A lone aspartate supplied the only negative charge in the largely hydrophobic site on Protein S100 that this nanobody was designed against. The binding outcomes and structures described here were all computed, and none was measured.

Target sequence: MTSPLEKALDAMVSTFHKYSGKEGDKFKLNKSELKELLTRELPSFLGKKTDEAALQKLMSNLDNNKDNEVDFQEYSVFLACIAMMCNDFFEGFPDKQPRKK

Starting nanobody: QVKLQESGGGLVQPGESLTLSCAVSVRIDDIPIMGWYRQAPGKQREMVASIYTEVFTLYLDSVKGRFTVSRDNTKNTVKLQMNSLKPEDTAIYYCNAVRLRGYRLTRYWGQGTQVTVSS

A model of the two together, with the target as the first chain:
Amino acid sequence: MTSPLEKALDAMVSTFHKYSGKEGDKFKLNKSELKELLTRELPSFLGKKTDEAALQKLMSNLDNNKDNEVDFQEYSVFLACIAMMCNDFFEGFPDKQPRKK
Amino acid sequence: QVKLQESGGGLVQPGESLTLSCAVSVRIDDIPIMGWYRQAPGKQREMVASIYTEVFTLYLDSVKGRFTVSRDNTKNTVKLQMNSLKPEDTAIYYCNAVRLRGYRLTRYWGQGTQVTVSS
């Protein structure tokens, strides 16, 4: 039986390869592939700023090795940031003290 | 250390607008996630709005369409435009920043600014 968390990890990995495998280096996302991934897979998170300037700023933030592509490590860090944003809706007090011992 | 200072709170009538600002002691280019949280008396704190770079925004459902979060890189600030304010928006509003260094995420909070919408 595949748990929900295992399904989510599989979806995360398979989504990267679905878009990176289309053209060029099959293990990295170029700008066009990243745009398509965001538009099709994360539409509810995109603000009204999906233009080329906003996309380039995101690319620059993610592209640590300056090859104008996003590798799986950079994509994983990006998703961790998005997950942290989502998690904030579930936390009431982030600096809330733990239950008394 | 990242220091956050909120401003712009106050007492307003229902339907009016306020703009909150959060001054950040470091360049916000180094801070991928910024946001606004609020805490009403007797309630747990809740996220109001969050922004990742200038591309992704998330909003609490009850404020969608009324509140807008934005970053102002020239003034090194994060803003929350609050329109059509309602009494249930009354709370202390806190600025929040999440800094990524290596693979470590560190969260910083401001001291809060009071927003009161009269009944």

Residues are numbered sequentially along each chain, without an antibody numbering scheme. In the starting model, the binder's CDR2 laid Tyr52, Phe56 and Leu58 against a nonpolar surface that included target Phe45, Phe78, Ile82, Met85 and Phe89. Binder Ile33, in CDR1, met target Cys81 and Met85, while CDR3 ran past target Val77 and Met84. The aspartate, target Asp88, paired with binder Arg107 and Tyr37. Each step made one or two substitutions in the parent sequence, meaning the best design up to that point, and was judged against it.

Step 1 made Thr57→Glu in CDR2, where the threonine had only grazed target Phe45 and Gly47. Modeling suggested that the binder retained its affinity, and the parent sequence stayed unchanged. The glutamate brushed Phe45, and binder Asp29 gained a backbone hydrogen bond to target Asn61. The position was probably exposed enough to tolerate a charge.

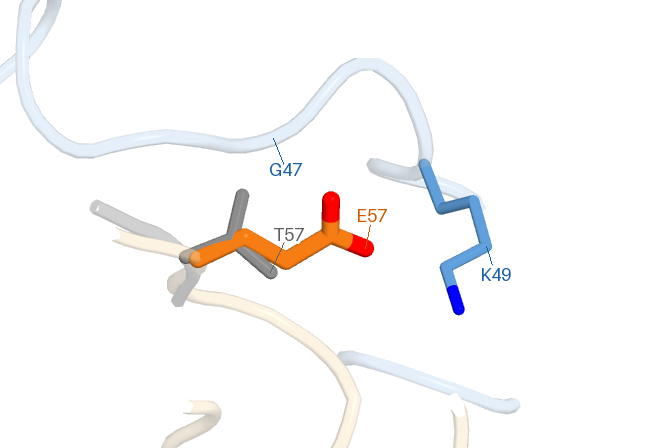
Thr57→Glu beside target Gly47 and Lys49, with the old side chain in gray, the new one in orange and target residues in blue. These views use one predicted model apiece and draw its polar contacts as dashes; the description keeps to bonds found in a majority of the models.

Step 2 made Leu100→Pro in CDR3, replacing a leucine that rested on target Val77. The variant was predicted to bind about as tightly as the parent sequence and was not kept. Proline met target Cys81 instead, and binder Phe56 reached target Leu42, while binder Tyr103 lost its hydrogen bond to target Gln73 and its contact with Val77. The gains and losses may have canceled.

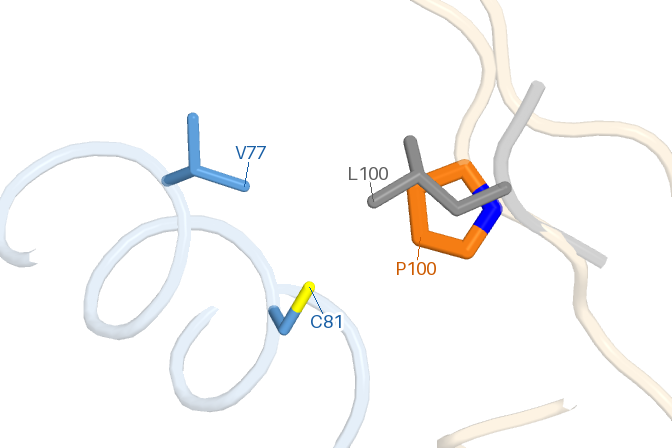
Leu100→Pro with target Val77 and Cys81.

Step 3 made Val55→Ile in CDR2. The valine had touched target Ala54 and Leu58 and shared a backbone hydrogen bond with target Gly47. Computed affinity showed no real departure from the parent sequence, which was retained. Isoleucine preserved the nonpolar contacts without the hydrogen bond, so its extra carbon apparently bought little.

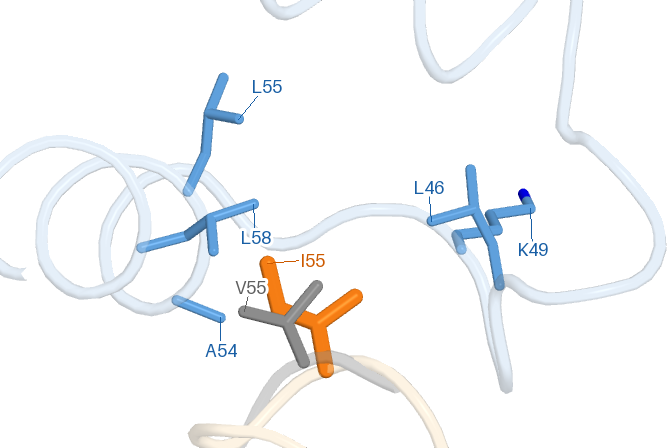
Val55→Ile among target Leu46, Ala54, Leu55 and Leu58.

Step 4 paired Val55→His, at that same contact with target Ala54 and Leu58, with Arg107→Tyr in CDR3, where the arginine had formed a salt bridge to target Asp88. Modeling suggested that the binder lost affinity, and both were dropped. The variant could not be placed reliably on the target. Losing the charge pair or putting a polar ring on a nonpolar patch could each have been responsible.

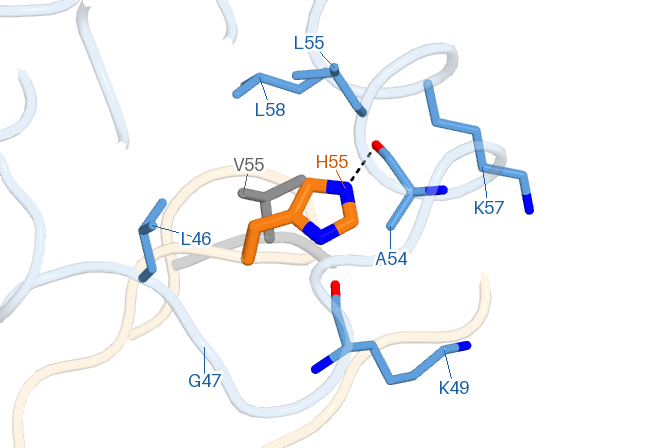
Val55→His near target Gly47, Ala54 and Leu58.

Step 5 combined Thr53→Ser in CDR2 with Arg107→Val, changing residues that had contacted target Asn61 and Asp88, respectively. This variant was predicted to bind less tightly than the parent sequence and was set aside. Its binding geometry was uncertain. Valine cannot form a salt bridge, which offered a plausible cause, although a cost from the serine could not be excluded.

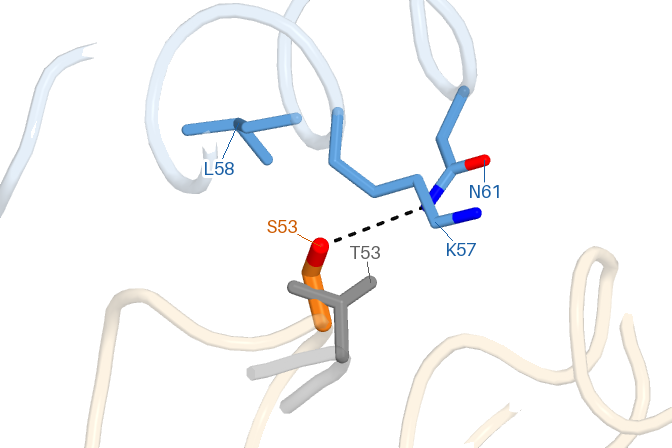
Thr53→Ser with target Lys57, Leu58 and Asn61.

Step 6 made Ile51→Thr and Thr57→Glu, both in CDR2. The isoleucine had lightly touched target Met85, and the threonine target Phe45 and Gly47. Computed affinity improved, and the variant became the parent sequence. Thr51 remained at the fringe of Met85, but Glu57 now lay against Gly47 and made a backbone-to-backbone hydrogen bond with Phe45. Binder Tyr52 added packing with target Asn61 and Leu62, and binder Phe56 with target Leu42. Because Glu57 alone had been neutral, Thr51 seemed to matter, by itself or in partnership, perhaps by letting the loop settle differently.

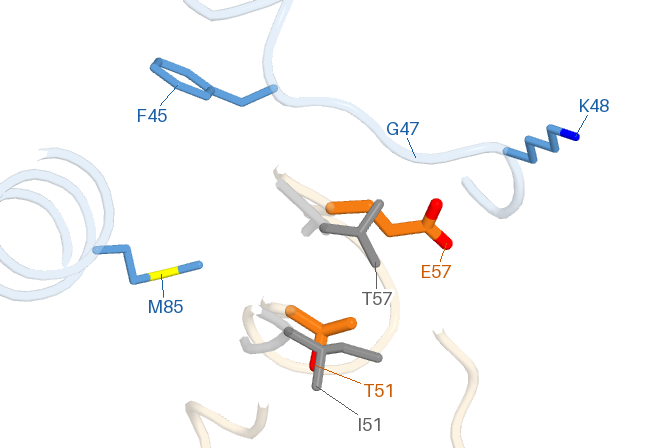
Ile51→Thr and Thr57→Glu with target Phe45, Gly47, Lys48 and Met85.

Step 7 made Leu105→Glu in CDR3, where the leucine had leaned on target Met84. In the model the binder kept about the same affinity, and the substitution was not adopted. Glutamate only skimmed Met84, while binder Leu100 picked up target Cys81. The leucine's contact was probably worth little, or was easily offset.

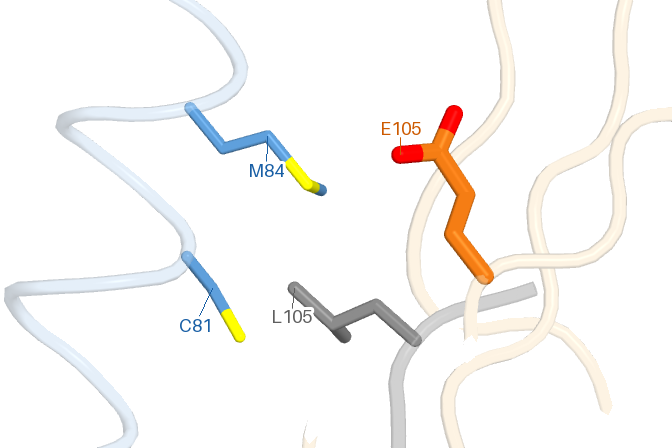
Leu105→Glu beside target Cys81 and Met84.

Step 8 made Thr53→Leu, at a threonine then lying against target Leu58 and Asn61. The variant was predicted to bind more tightly and became the parent sequence. Leucine kept those neighbors and extended to target Lys57. Binder Asp29 also reached that lysine and binder Val55 gained a backbone hydrogen bond to target Thr50, although binder Tyr52 lost its hold on target Asn61 and Leu62. The longer side chain likely covered more nonpolar surface, including the hydrocarbon stem of the lysine.

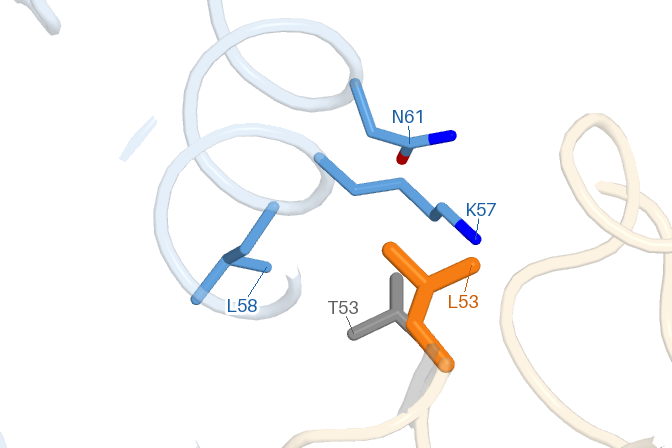
Thr53→Leu with target Lys57, Leu58 and Asn61.

Step 9 repeated Leu105→Glu in this new background, where the leucine still contacted target Met84. Expected affinity was level with the parent sequence, so leucine stayed. This time glutamate remained against Met84. Binder Tyr52 regained its hydrogen bond to target Asn61, among other gains, while binder Ile33 and Tyr103 lost target Cys81 and Gln73, respectively. A neutral result in both backgrounds suggested a tolerant position.

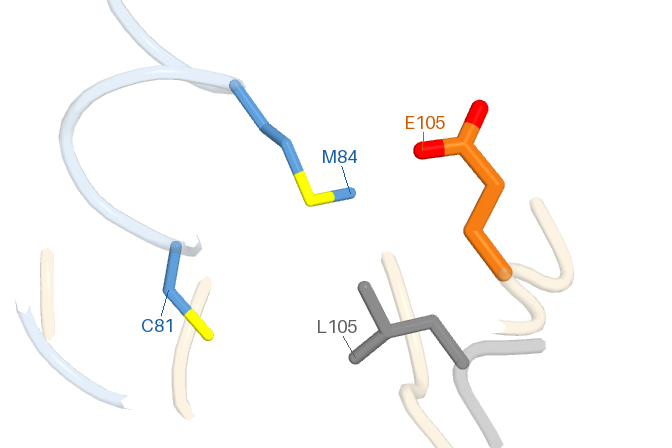
Leu105→Glu with target Cys81 and Met84.

Step 10 made Leu58→Tyr in the binder's CDR2, where the leucine had nestled among target Phe45, Met85, Cys86 and Phe89. Modeling suggested a large loss of affinity, and the substitution was rejected. Of those partners, tyrosine kept only Met85, and the contacts that binder Asp29 and Val55 had gained in step 8 disappeared. A rigid ring with a polar tip probably fitted this hydrophobic hollow poorly.

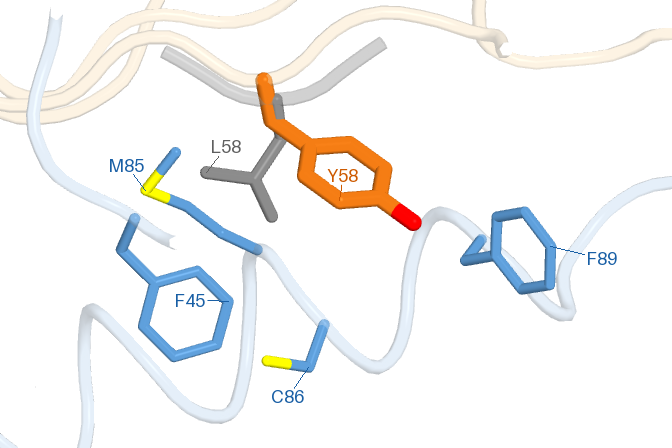
Binder Leu58→Tyr among target Phe45, Met85, Cys86 and Phe89.

Step 11 made Val98→Ile in CDR3, at a valine that by then had no consistent contact with the target. The variant was expected to bind about as tightly as the parent sequence and was not carried forward. Isoleucine just reached target Met84, seemingly too glancing a contact to matter.

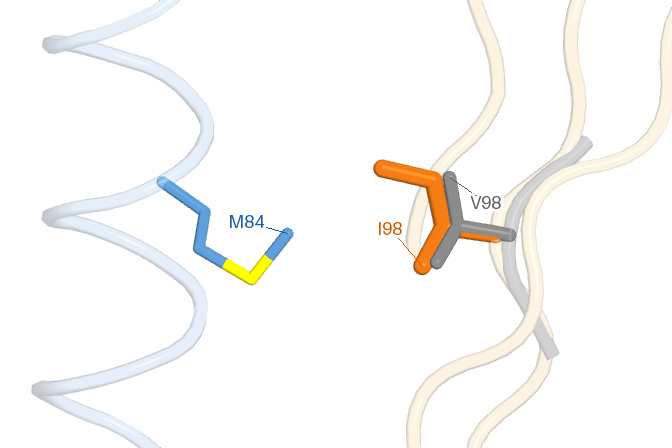
Val98→Ile near target Met84.

Step 12 joined binder Leu58→Ile with Arg107→Gly. The leucine had occupied the hollow around target Phe45 and Phe89, and the arginine had bridged to target Asp88 while resting on Phe93. Computed affinity fell steeply, and neither was kept. No dependable bound structure emerged. Glycine removed the charged side chain altogether, and isoleucine's earlier branch may have suited the hollow less well, but their effects could not be separated.

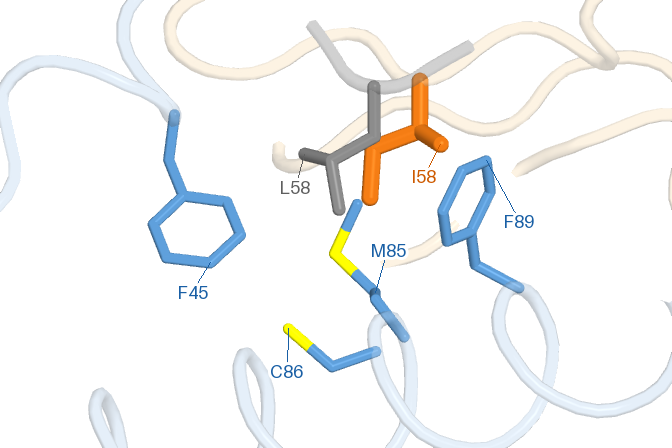
Binder Leu58→Ile with target Phe45, Met85, Cys86 and Phe89.

Step 13 made Thr51→Ser, at the edge of target Met85, along with Arg107→Leu, at the contact with target Asp88 and Phe93. Modeling indicated that the binder lost much of its affinity, and the parent sequence stood. The complex was again too uncertain to read for contacts. Leucine could not answer the aspartate's charge, though the serine may have contributed too.

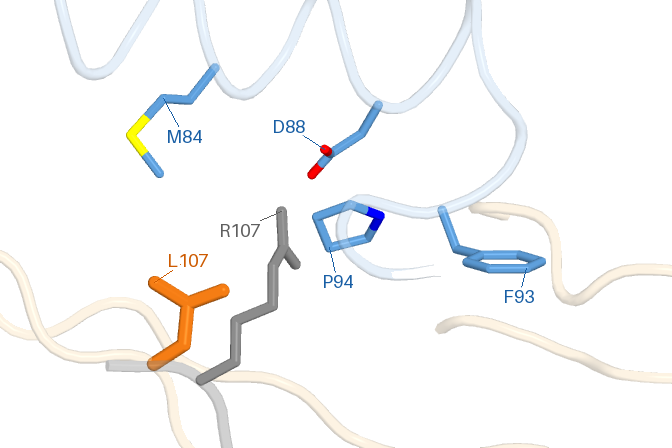
Arg107→Leu near target Met84, Asp88, Phe93 and Pro94.

Step 14 made Arg107→Asn alone, replacing the same partner of target Asp88 and Phe93. The variant was predicted to bind less tightly than the parent sequence and was discarded. Asparagine found no stable contact, and binder Ile33 and Tyr103 lost packing with target Cys81 and Gln73, respectively. With the position isolated, the result supported the inference that arginine's reach and charge mattered, and that their absence had contributed to the declines in the paired substitutions.

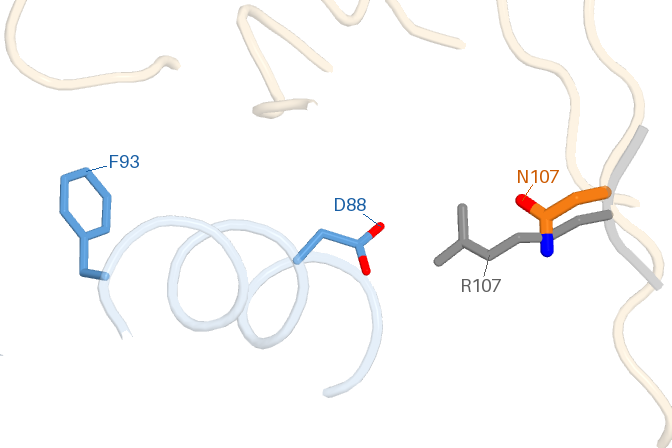
Arg107→Asn with target Asp88 and Phe93.

Step 15 combined Ile33→Val in CDR1 with Tyr52→Ile in CDR2. Both old residues had touched target Cys81 and Met85, and the tyrosine also met target Leu58, Phe78 and Ile82. Expected affinity declined sharply, and the pair was dropped. Val33 lost Met85, Ile52 lost target Leu58, and binder Tyr103 lost its hydrogen bond to target Gln73. Shrinking both side chains probably left this patch underfilled, though neither could be blamed individually.

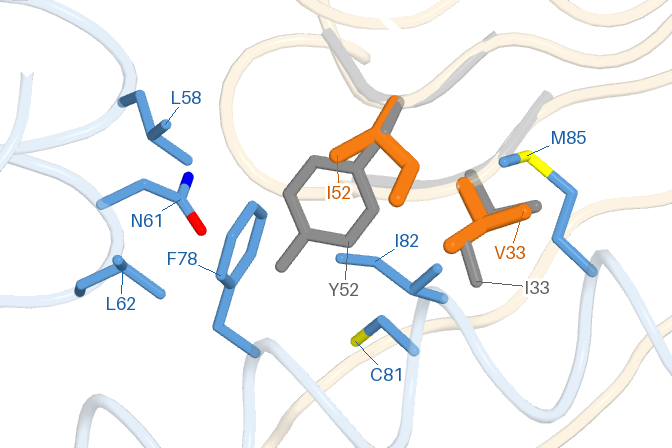
Ile33→Val and Tyr52→Ile with target Leu58, Phe78, Cys81, Ile82 and Met85.

Step 16 made Phe56→Ile in CDR2, where the ring had sat in a pocket of target Leu38, Leu42, Phe45, Leu46, Phe78 and Ile82. Modeling suggested a large gain in affinity, and the variant became the parent sequence. Isoleucine touched only Phe45, Phe78 and Ile82. Binder Tyr52 recovered its hydrogen bond and packing with target Asn61 but left Ile82, and hydrogen bonds to target Thr50 and Gln73 were lost. These contacts did not readily explain the gain. The smaller side chain may have relieved crowding and let the loop sit more comfortably.

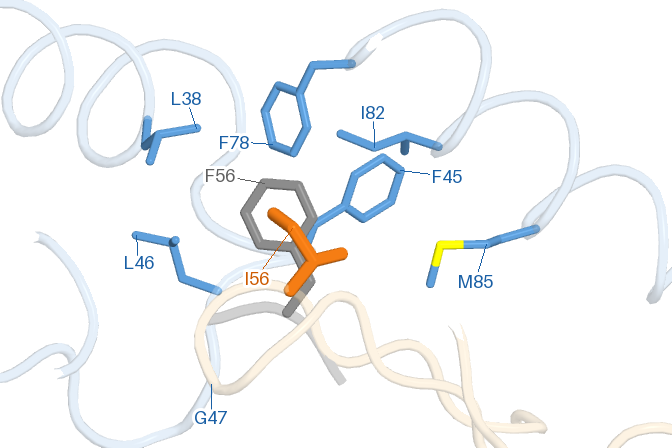
Phe56→Ile among target Leu38, Phe45, Leu46, Phe78 and Ile82.

Step 17 made binder Leu58→Lys and Arg107→Lys, changing the occupant of the hollow beside target Met85 and the partner of target Asp88. Computed affinity dropped far below that of the parent sequence, and both were rejected. Lys107 preserved the salt bridge, while Lys58 stayed against target Phe45, Cys86 and Phe89 but lost Met85. Placing a charge among nonpolar residues was the likelier cause, although neither lysine was tested alone.

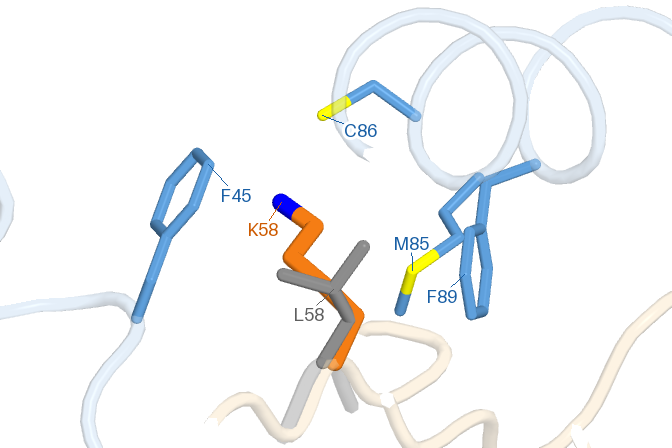
Binder Leu58→Lys with target Phe45, Met85, Cys86 and Phe89.

The best design overall came from step 16 and carried Ile51→Thr, Thr53→Leu, Phe56→Ile and Thr57→Glu, all in CDR2. It was predicted to bind far more tightly than the starting nanobody, and its interface was modeled with confidence.

Final sequence: QVKLQESGGGLVQPGESLTLSCAVSVRIDDIPIMGWYRQAPGKQREMVASTYLEVIELYLDSVKGRFTVSRDNTKNTVKLQMNSLKPEDTAIYYCNAVRLRGYRLTRYWGQGTQVTVSS

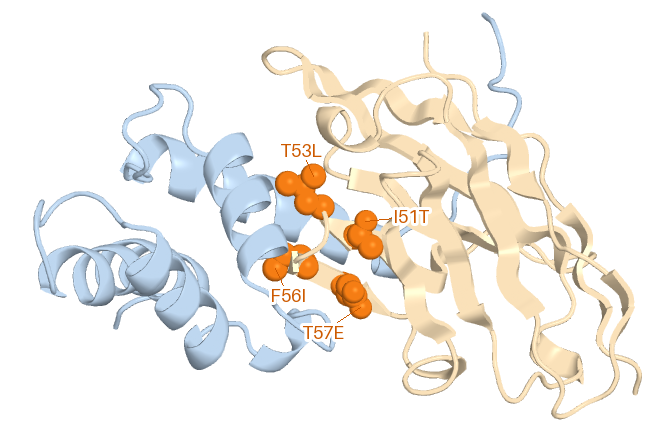
The whole final complex, with the target in pale blue, the binder in pale orange and the side chains that differ from the start as orange spheres.

The predictions favored a binder that fitted CDR2 closely to the target's hydrophobic surface and met target Asp88 with arginine at position 107. Within the binder's CDR2, they preferred leucine at 58 for the hollow formed by target Phe45, Met85, Cys86 and Phe89, isoleucine over phenylalanine at 56, and leucine over threonine at 53, beside target Lys57 and Asn61. Binder Thr51 and Glu57 were favored as a pair, as was keeping Ile33 with Tyr52. The single substitutions tried at binder positions 55, 98, 100 and 105 made little predicted difference. The models argued against a bulky polar ring or, less certainly, a charge at binder position 58, against shrinking 33 and 52 together, and against any of the uncharged residues tried at 107.